# Side-chain edits in a minibinder designed against Streptomyces EACC1

Target, effector-associated constant component EACC1 (possibly a single domain): MEIVIRLDEPERAEEELRSLYTWLLSEPEFRRHVRLSLASSRAPEPGAQGDMIDVLSLVLGTSLNTGALALSIATWRSTRPRQITVTLERSDGRSVTVTATSPQEAQRAVESLLDNDPGDASGATS

Starting binder, 91 residues: NSNDDEPLILSKNIIVSGKLLKKIARQAYKSVKEVRDLFIDAFKEFKKRGSDDPEDFIEFLFDEADKNPDLAAIGQALKDDLERREAAAAN

Predicted complex (target, then binder):
């Protein structure tokens, strides 16, 4: 599963994404089972030096505890001096934007994306 | 600085290209020199284990990253490079 993380702070996104990158890599499970890459979503040219990093890409391994990942991301967000809007997007186009102040609500939002939610979750009782 | 492309040769079995050093430097927000020093210091400790296997070095980097998260980034980058080289050799 591939996840792209963006922050709603384009001028500070690189600094905060590097913070999240370091935070996740500090966990033994994540450094081994999540491939992390900081990238620019703009100007994919090889000579484009100086493009700002605005994306943290995650490739999730098969043995990864996605609940732990969701908790870790929510916890990291709670440590920031400013509340940061975090957007996570799957390769299939589904996304979640985390704006909640509660770490538990933030964790649930991230978990809902990572649980590979079936598209039929919108199936209401008829 | 024309020497930024110079590879880091830790041993005959563990060589880090200048291109990979630059990639890691960008990922870690460090100079190429700082990345080279991280590799050298980590390899100095790894060498005490009597192994020269790149996969053992990668696992060592992941183990030591509990104390220094920068080693995790180095380990992931080296692992990715090794896998990419193995895929290229299969062609």
């Amino acid at each position: 599963m591939e996840i792209v993380i963006r922050l709603d702070e384009p001028e500070r996104a690189e600094e905060e994404l590097r913070s999240l990158y370091t935070w996740l890599l500090s966990e033994p499970e994540f450094r081994r089972h999540v491939r992390l890459s900081l990238a620019s979503s703009r100007a994919p040219e090889p000579g484009a030096q100086g493009d700002m990093i605005d994306v943290l890409s995650l490739v999730l391994g098969t043995s990864l505890n996605t609940g732990a990942l969701a908790l870790s991301i929510a916890t990291w967000r709670s440590t920031r001096p400013r509340q940061i809007t975090v957007t996570l997007e799957r390769s299939d186009g589904r996304s979640v934007t985390v704006t909640a102040t509660s770490p538990q609500e933030a964790q649930r939002a991230v978990e809902s994306l990572l649980d590979n939610d079936p598209g039929d979750a919108s199936g209401a009782t008829s | 600085n024309s020497n930024d492309d110079e590879p880091l040769i830790l041993s005959k079995n563990i060589i880090v290209s200048g291109k990979l050093l630059k990639k890691i430097a960008r990922q870690a927000y460090k100079s190429v020199k700082e990345v080279r020093d991280l590799f050298i210091d980590a390899f100095k400790e790894f060498k005490k284990r009597g192994s020269d296997d790149p996969e053992d070095f990668i696992e060592f980097l992941f183990d030591e990253a509990d104390k220094n998260p920068d080693l995790a980034a180095i380990g992931q980058a080296l692992k990715d490079d090794l896998e990419r080289r193995e895929a290229a050799a299969a062609n």

The target site comprised a helical region (Arg18, Tyr21, Leu25, Pro28 and Phe30 to Arg32), a strand (Val34 to Leu38) and loop residues (Ser40 and Asp51 to Ile53). Binder helix 1 met target Arg18, Leu38 and Asp51, helix 3 faced Arg31 and Arg32, and helix 4 spanned Tyr21, Leu25 and the strand.

All structures and binding changes were computed rather than measured. Each trial was made from, and compared with, the best design so far (the reference), initially the starting binder.

(1) A72W replaced binder Ala72, which rested against target Leu25 and Arg31. Per the model, the edit probably lowered affinity greatly, and it was not kept. The variant could not be placed reliably on the target, suggesting that this part of helix 4 had no room for an indole ring.

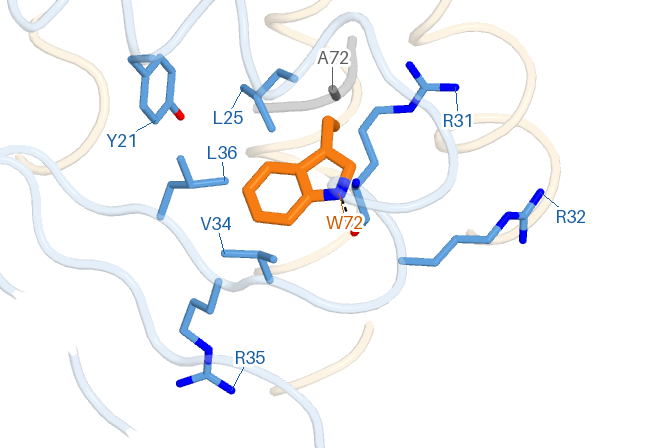
A72W near target Tyr21, Leu25 and Arg31, with the old side chain in gray, the new one in orange and target residues in blue. Dashes in these pictures mark polar contacts in a single prediction; the text counts only contacts that most of the models share.

(2) D63Y replaced binder Asp63, which formed a salt bridge from helix 3 to target Arg32. The variant was predicted to bind far worse and was set aside. Its binding mode was uncertain, but losing a negative charge beside the arginine was a plausible cause.

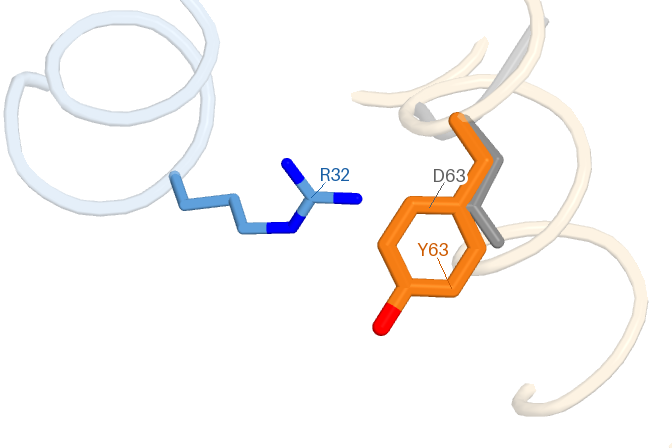
D63Y, overlaid on the reference pose, beside target Arg32.

(3) K79M+D80Q changed binder Lys79, which grazed target Arg32, and binder Asp80, which formed a salt bridge with target Arg35. Following these helix 4 edits, predicted binding was greatly enhanced, and the variant became the reference. Both new side chains lay against Arg35, and Gln80 hydrogen-bonded to target Ser37 and the Leu36 backbone. Removing a lysine near arginines and engaging the strand may each have helped, although their contributions were not separated.

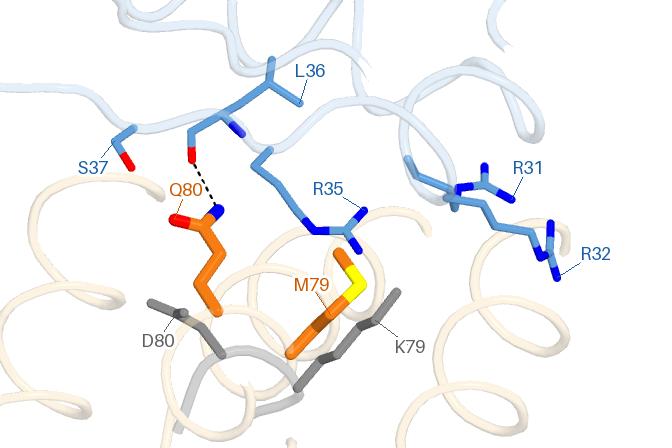
K79M+D80Q with target Arg32, Arg35, Leu36 and Ser37.

(4) D66I replaced binder Asp66, the helix 3 salt-bridge partner of target Arg31. The model indicated a large drop in affinity, so the reference stood. No dependable complex emerged, perhaps because isoleucine could offer the guanidinium group neither charge nor hydrogen bonds.

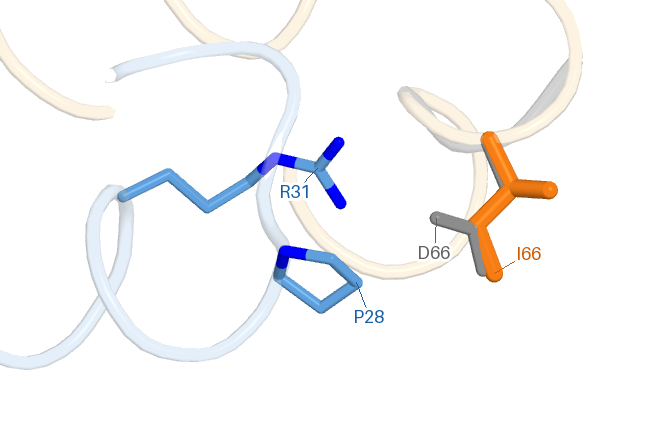
D66I, overlaid on the reference pose, with target Pro28 and Arg31.

(5) A73P replaced binder Ala73, which only brushed target Tyr21 and Leu25 in the reference. The variant was predicted to bind better and was carried forward. Pro73 nestled against both residues, and its compact ring probably filled this hydrophobic patch more fully. Proline is often tolerated near the start of a helix, which may have applied here in helix 4.

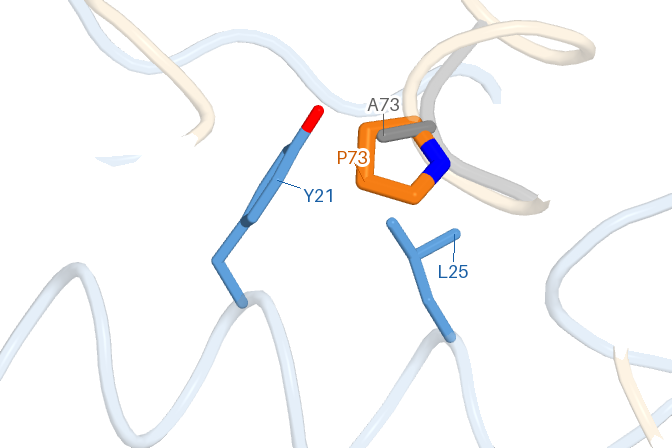
A73P with target Tyr21 and Leu25.

(6) F62D replaced binder Phe62 in helix 3, which lay against target Arg31 and Arg32 and hydrogen-bonded to Arg31 through its own backbone. Following F62D, computed binding was reduced, and phenylalanine was retained. Asp62 kept the backbone bond and formed salt bridges with both arginines, but binder Glu59 and Asp63 lost theirs to Arg32. The added acid apparently competed with existing partners while giving up aromatic packing.

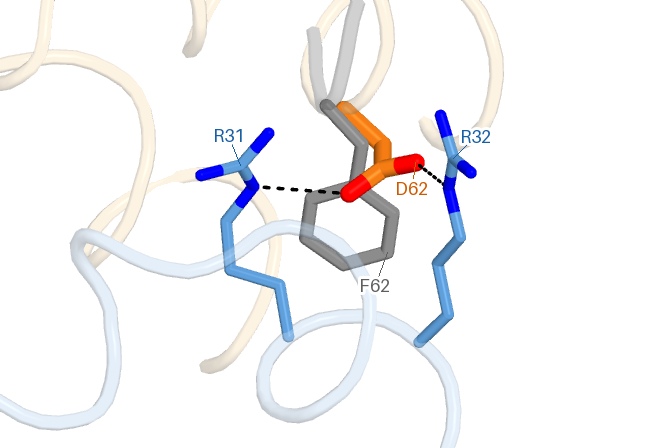
F62D with target Arg31 and Arg32.

(7) P73V replaced binder Pro73, which contacted target Tyr21 and Leu25. Per the model, the edit probably lowered affinity, and proline stayed. Val73 contacted Tyr21 alone, suggesting that covering Leu25 as well was part of proline's advantage.

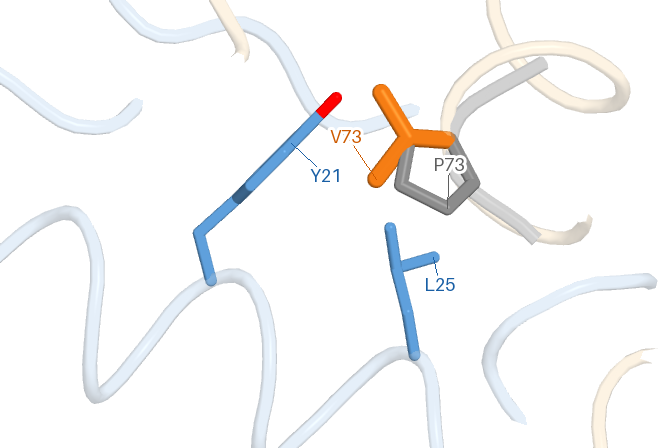
P73V with target Tyr21 and Leu25.

(8) R26F+F62D changed binder Phe62, beside target Arg31 and Arg32, and binder Arg26 in helix 1. Arg26 leaned on target Asp51 and Ile53 and hydrogen-bonded to the Asp51 backbone, while its own backbone bonded to target Arg18. The variant was predicted to bind far worse and was dropped. Phe26 kept the Arg18 and Ile53 contacts but lost Asp51, and Asp62 paired with Arg31. Binder Gln27 also lost its packing with target Leu38, and binder Glu59 its salt bridge to Arg32. The decline exceeded that for F62D alone, so Arg26's hold on the target loop probably mattered.

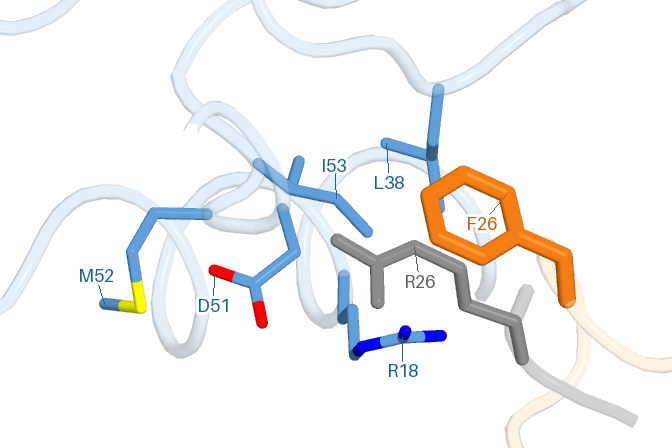
R26F with target Arg18, Leu38, Asp51 and Ile53.

(9) D66Y replaced binder Asp66, which paired with target Arg31. Following the edit, modelled binding was sharply reduced, leaving the reference unchanged. The new contacts could not be established. Since isoleucine had fared similarly despite its different shape, the missing carboxylate was the simplest explanation.

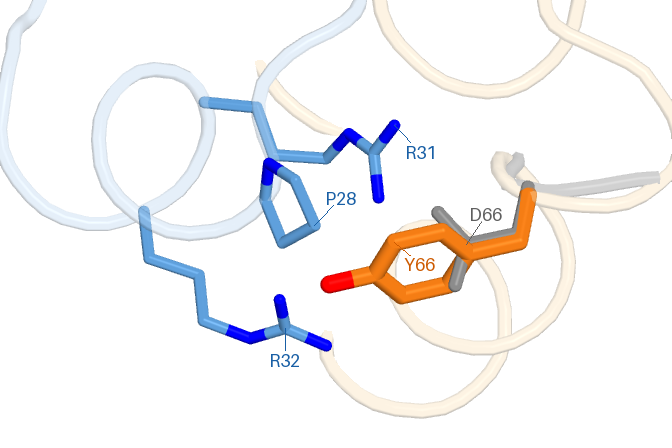
D66Y, overlaid on the reference pose, with target Pro28, Arg31 and Arg32.

(10) Q80W replaced binder Gln80, which lay along target Arg35 and hydrogen-bonded to the Leu36 backbone. The model pointed to much lower affinity, and the edit was rejected. Trp80 still touched Arg35 but lacked the hydrogen bond. Binder Met79 gained contact with target Arg32, whereas binder Glu83 lost its salt bridge to Arg35, and binder Arg26 and Gln76 lost packing with target Asp51 and Leu25, respectively. The bulky ring seemed to unsettle the wider interface.

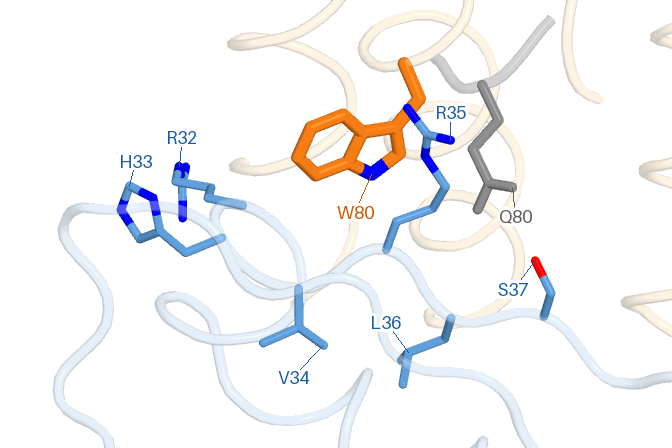
Q80W with target Arg32, Arg35, Leu36 and Ser37.

(11) Q27F+Q76I changed two binder glutamines. Gln27 in helix 1 touched target Leu38 and hydrogen-bonded to its backbone, while Gln76 in helix 4 touched target Leu25 and bonded to the backbone of Arg31, Val34 and Leu36. The variant was predicted to bind far worse and was not kept. Its placement was unresolved. Neither new side chain could form hydrogen bonds, a likely cause, although the loss could not be assigned to either edit alone.

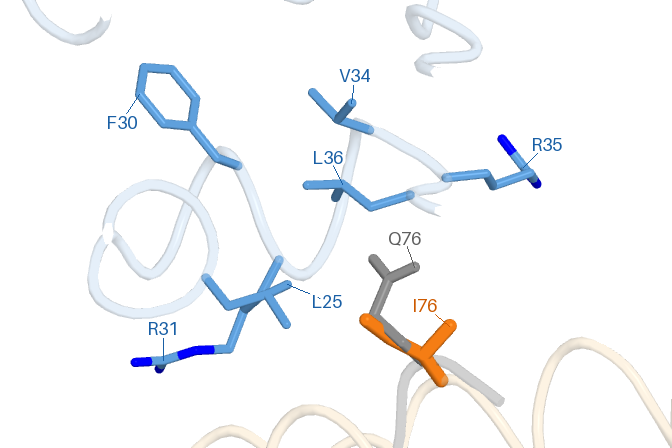
Q76I, overlaid on the reference pose, with target Leu25, Arg31, Val34 and Leu36.

(12) A72G replaced binder Ala72, which sat against target Leu25. Following A72G, predicted binding was reduced, and alanine remained. Gly72 scarcely reached Leu25, and binder Arg26 lost its packing with target Asp51. Together with A72W, this suggested a space suited to a methyl group, although glycine may also have loosened the helix.

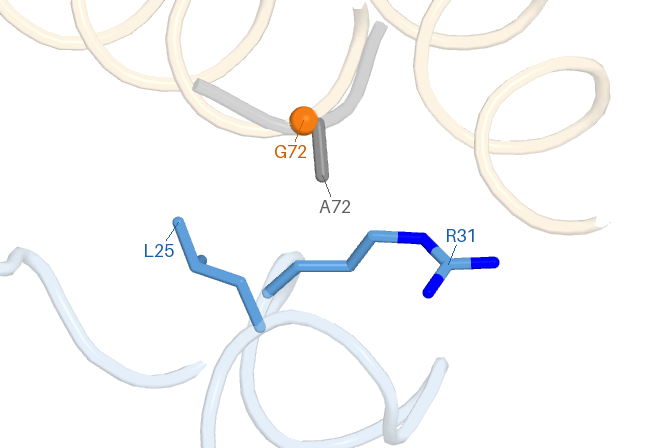
A72G with target Leu25 and Arg31.

(13) F39L replaced binder Phe39 in helix 2, which had no persistent contact with the target. Per the model, the edit probably boosted affinity, and the variant became the reference. Leu39 made no lasting contact either, so the interface contacts did not explain the gain.

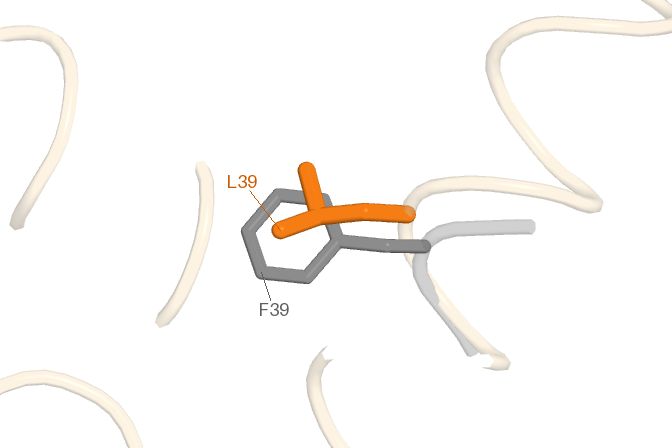
F39L, with no target residue near enough to be drawn.

(14) D66Q+A72Y changed binder Asp66, paired with target Arg31, and binder Ala72, next to target Leu25. The variant was expected to bind far worse and was discarded. No trustworthy arrangement was found. Lost charge and added bulk both fitted earlier results at these positions, and either might have sufficed.

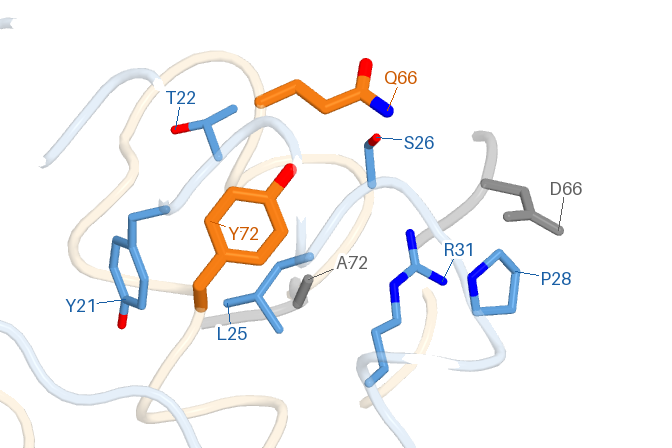
D66Q+A72Y with target Tyr21, Leu25, Pro28 and Arg31.

(15) D53S+M79E changed binder Asp53, a loop residue without stable target contact, and binder Met79, which rested on target Arg35. Following these edits, computed binding was greatly reduced, and the reference was retained. The complex was poorly defined, even though glutamate might seem suited to an arginine neighbour. Lost methionine packing or an altered binder loop could have been responsible.

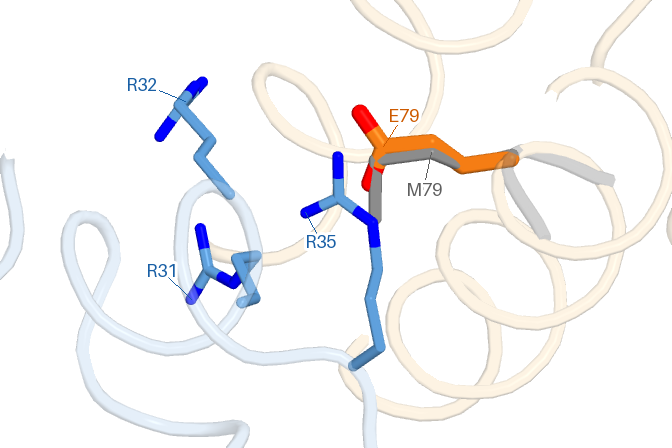
M79E, overlaid on the reference pose, with target Arg31, Arg32 and Arg35.

(16) E59K+E83D changed binder Glu59 in helix 3 and Glu83 in helix 4, which made packing contacts and salt bridges with target Arg32 and Arg35, respectively. Per the model, the pair probably left affinity about the same, and the reference stood. Lys59 only skimmed Arg32, while Asp83 kept the salt bridge to Arg35. Glu59 appeared dispensable, perhaps because binder Asp63 also served Arg32, though opposing effects of the two edits were not excluded.

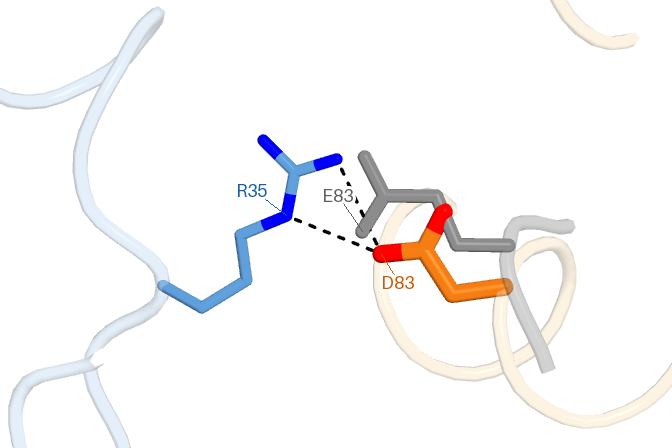
E83D with target Arg35.

The best design overall carried F39L+A73P+K79M+D80Q. It was predicted to bind far better than the starting binder, and its interface was modelled with confidence.

Final binder: NSNDDEPLILSKNIIVSGKLLKKIARQAYKSVKEVRDLLIDAFKEFKKRGSDDPEDFIEFLFDEADKNPDLAPIGQALMQDLERREAAAAN

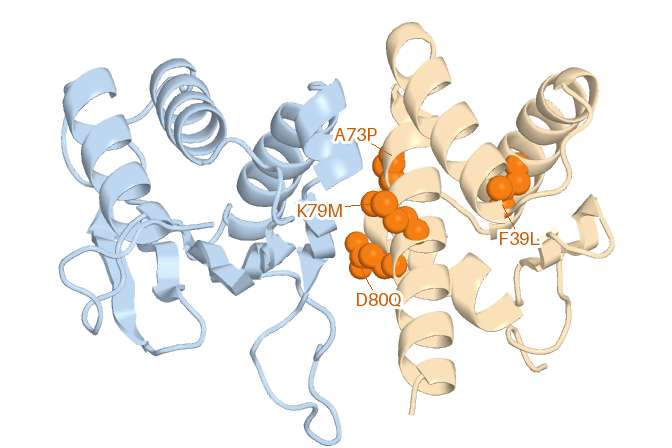
The final complex, with the target in pale blue, the binder in pale orange and side chains differing from the start as orange spheres.

The predictions favored a binder that met this arginine-rich site with selectively placed acids, close packing and hydrogen bonds to the target backbone. On helix 3, they favored Asp63 and Asp66 opposite target Arg32 and Arg31, with aromatic Phe62 against both. On helix 4, they favored small Ala72 and compact Pro73 at the target's Tyr21 and Leu25 patch, and Met79 together with Gln80 along the strand. Binder Arg26, Gln27 and Gln76 supplied further bonds to the target backbone, although they were tested only in paired edits. Binder Leu39 was preferred for unexplained reasons, and positions 59 and 83 tolerated a joint change that kept 83 acidic. The predictions disfavored bulk or glycine at binder position 72, valine at 73, tryptophan at 80, uncharged replacements at 63 or 66, and an extra acid in place of Phe62.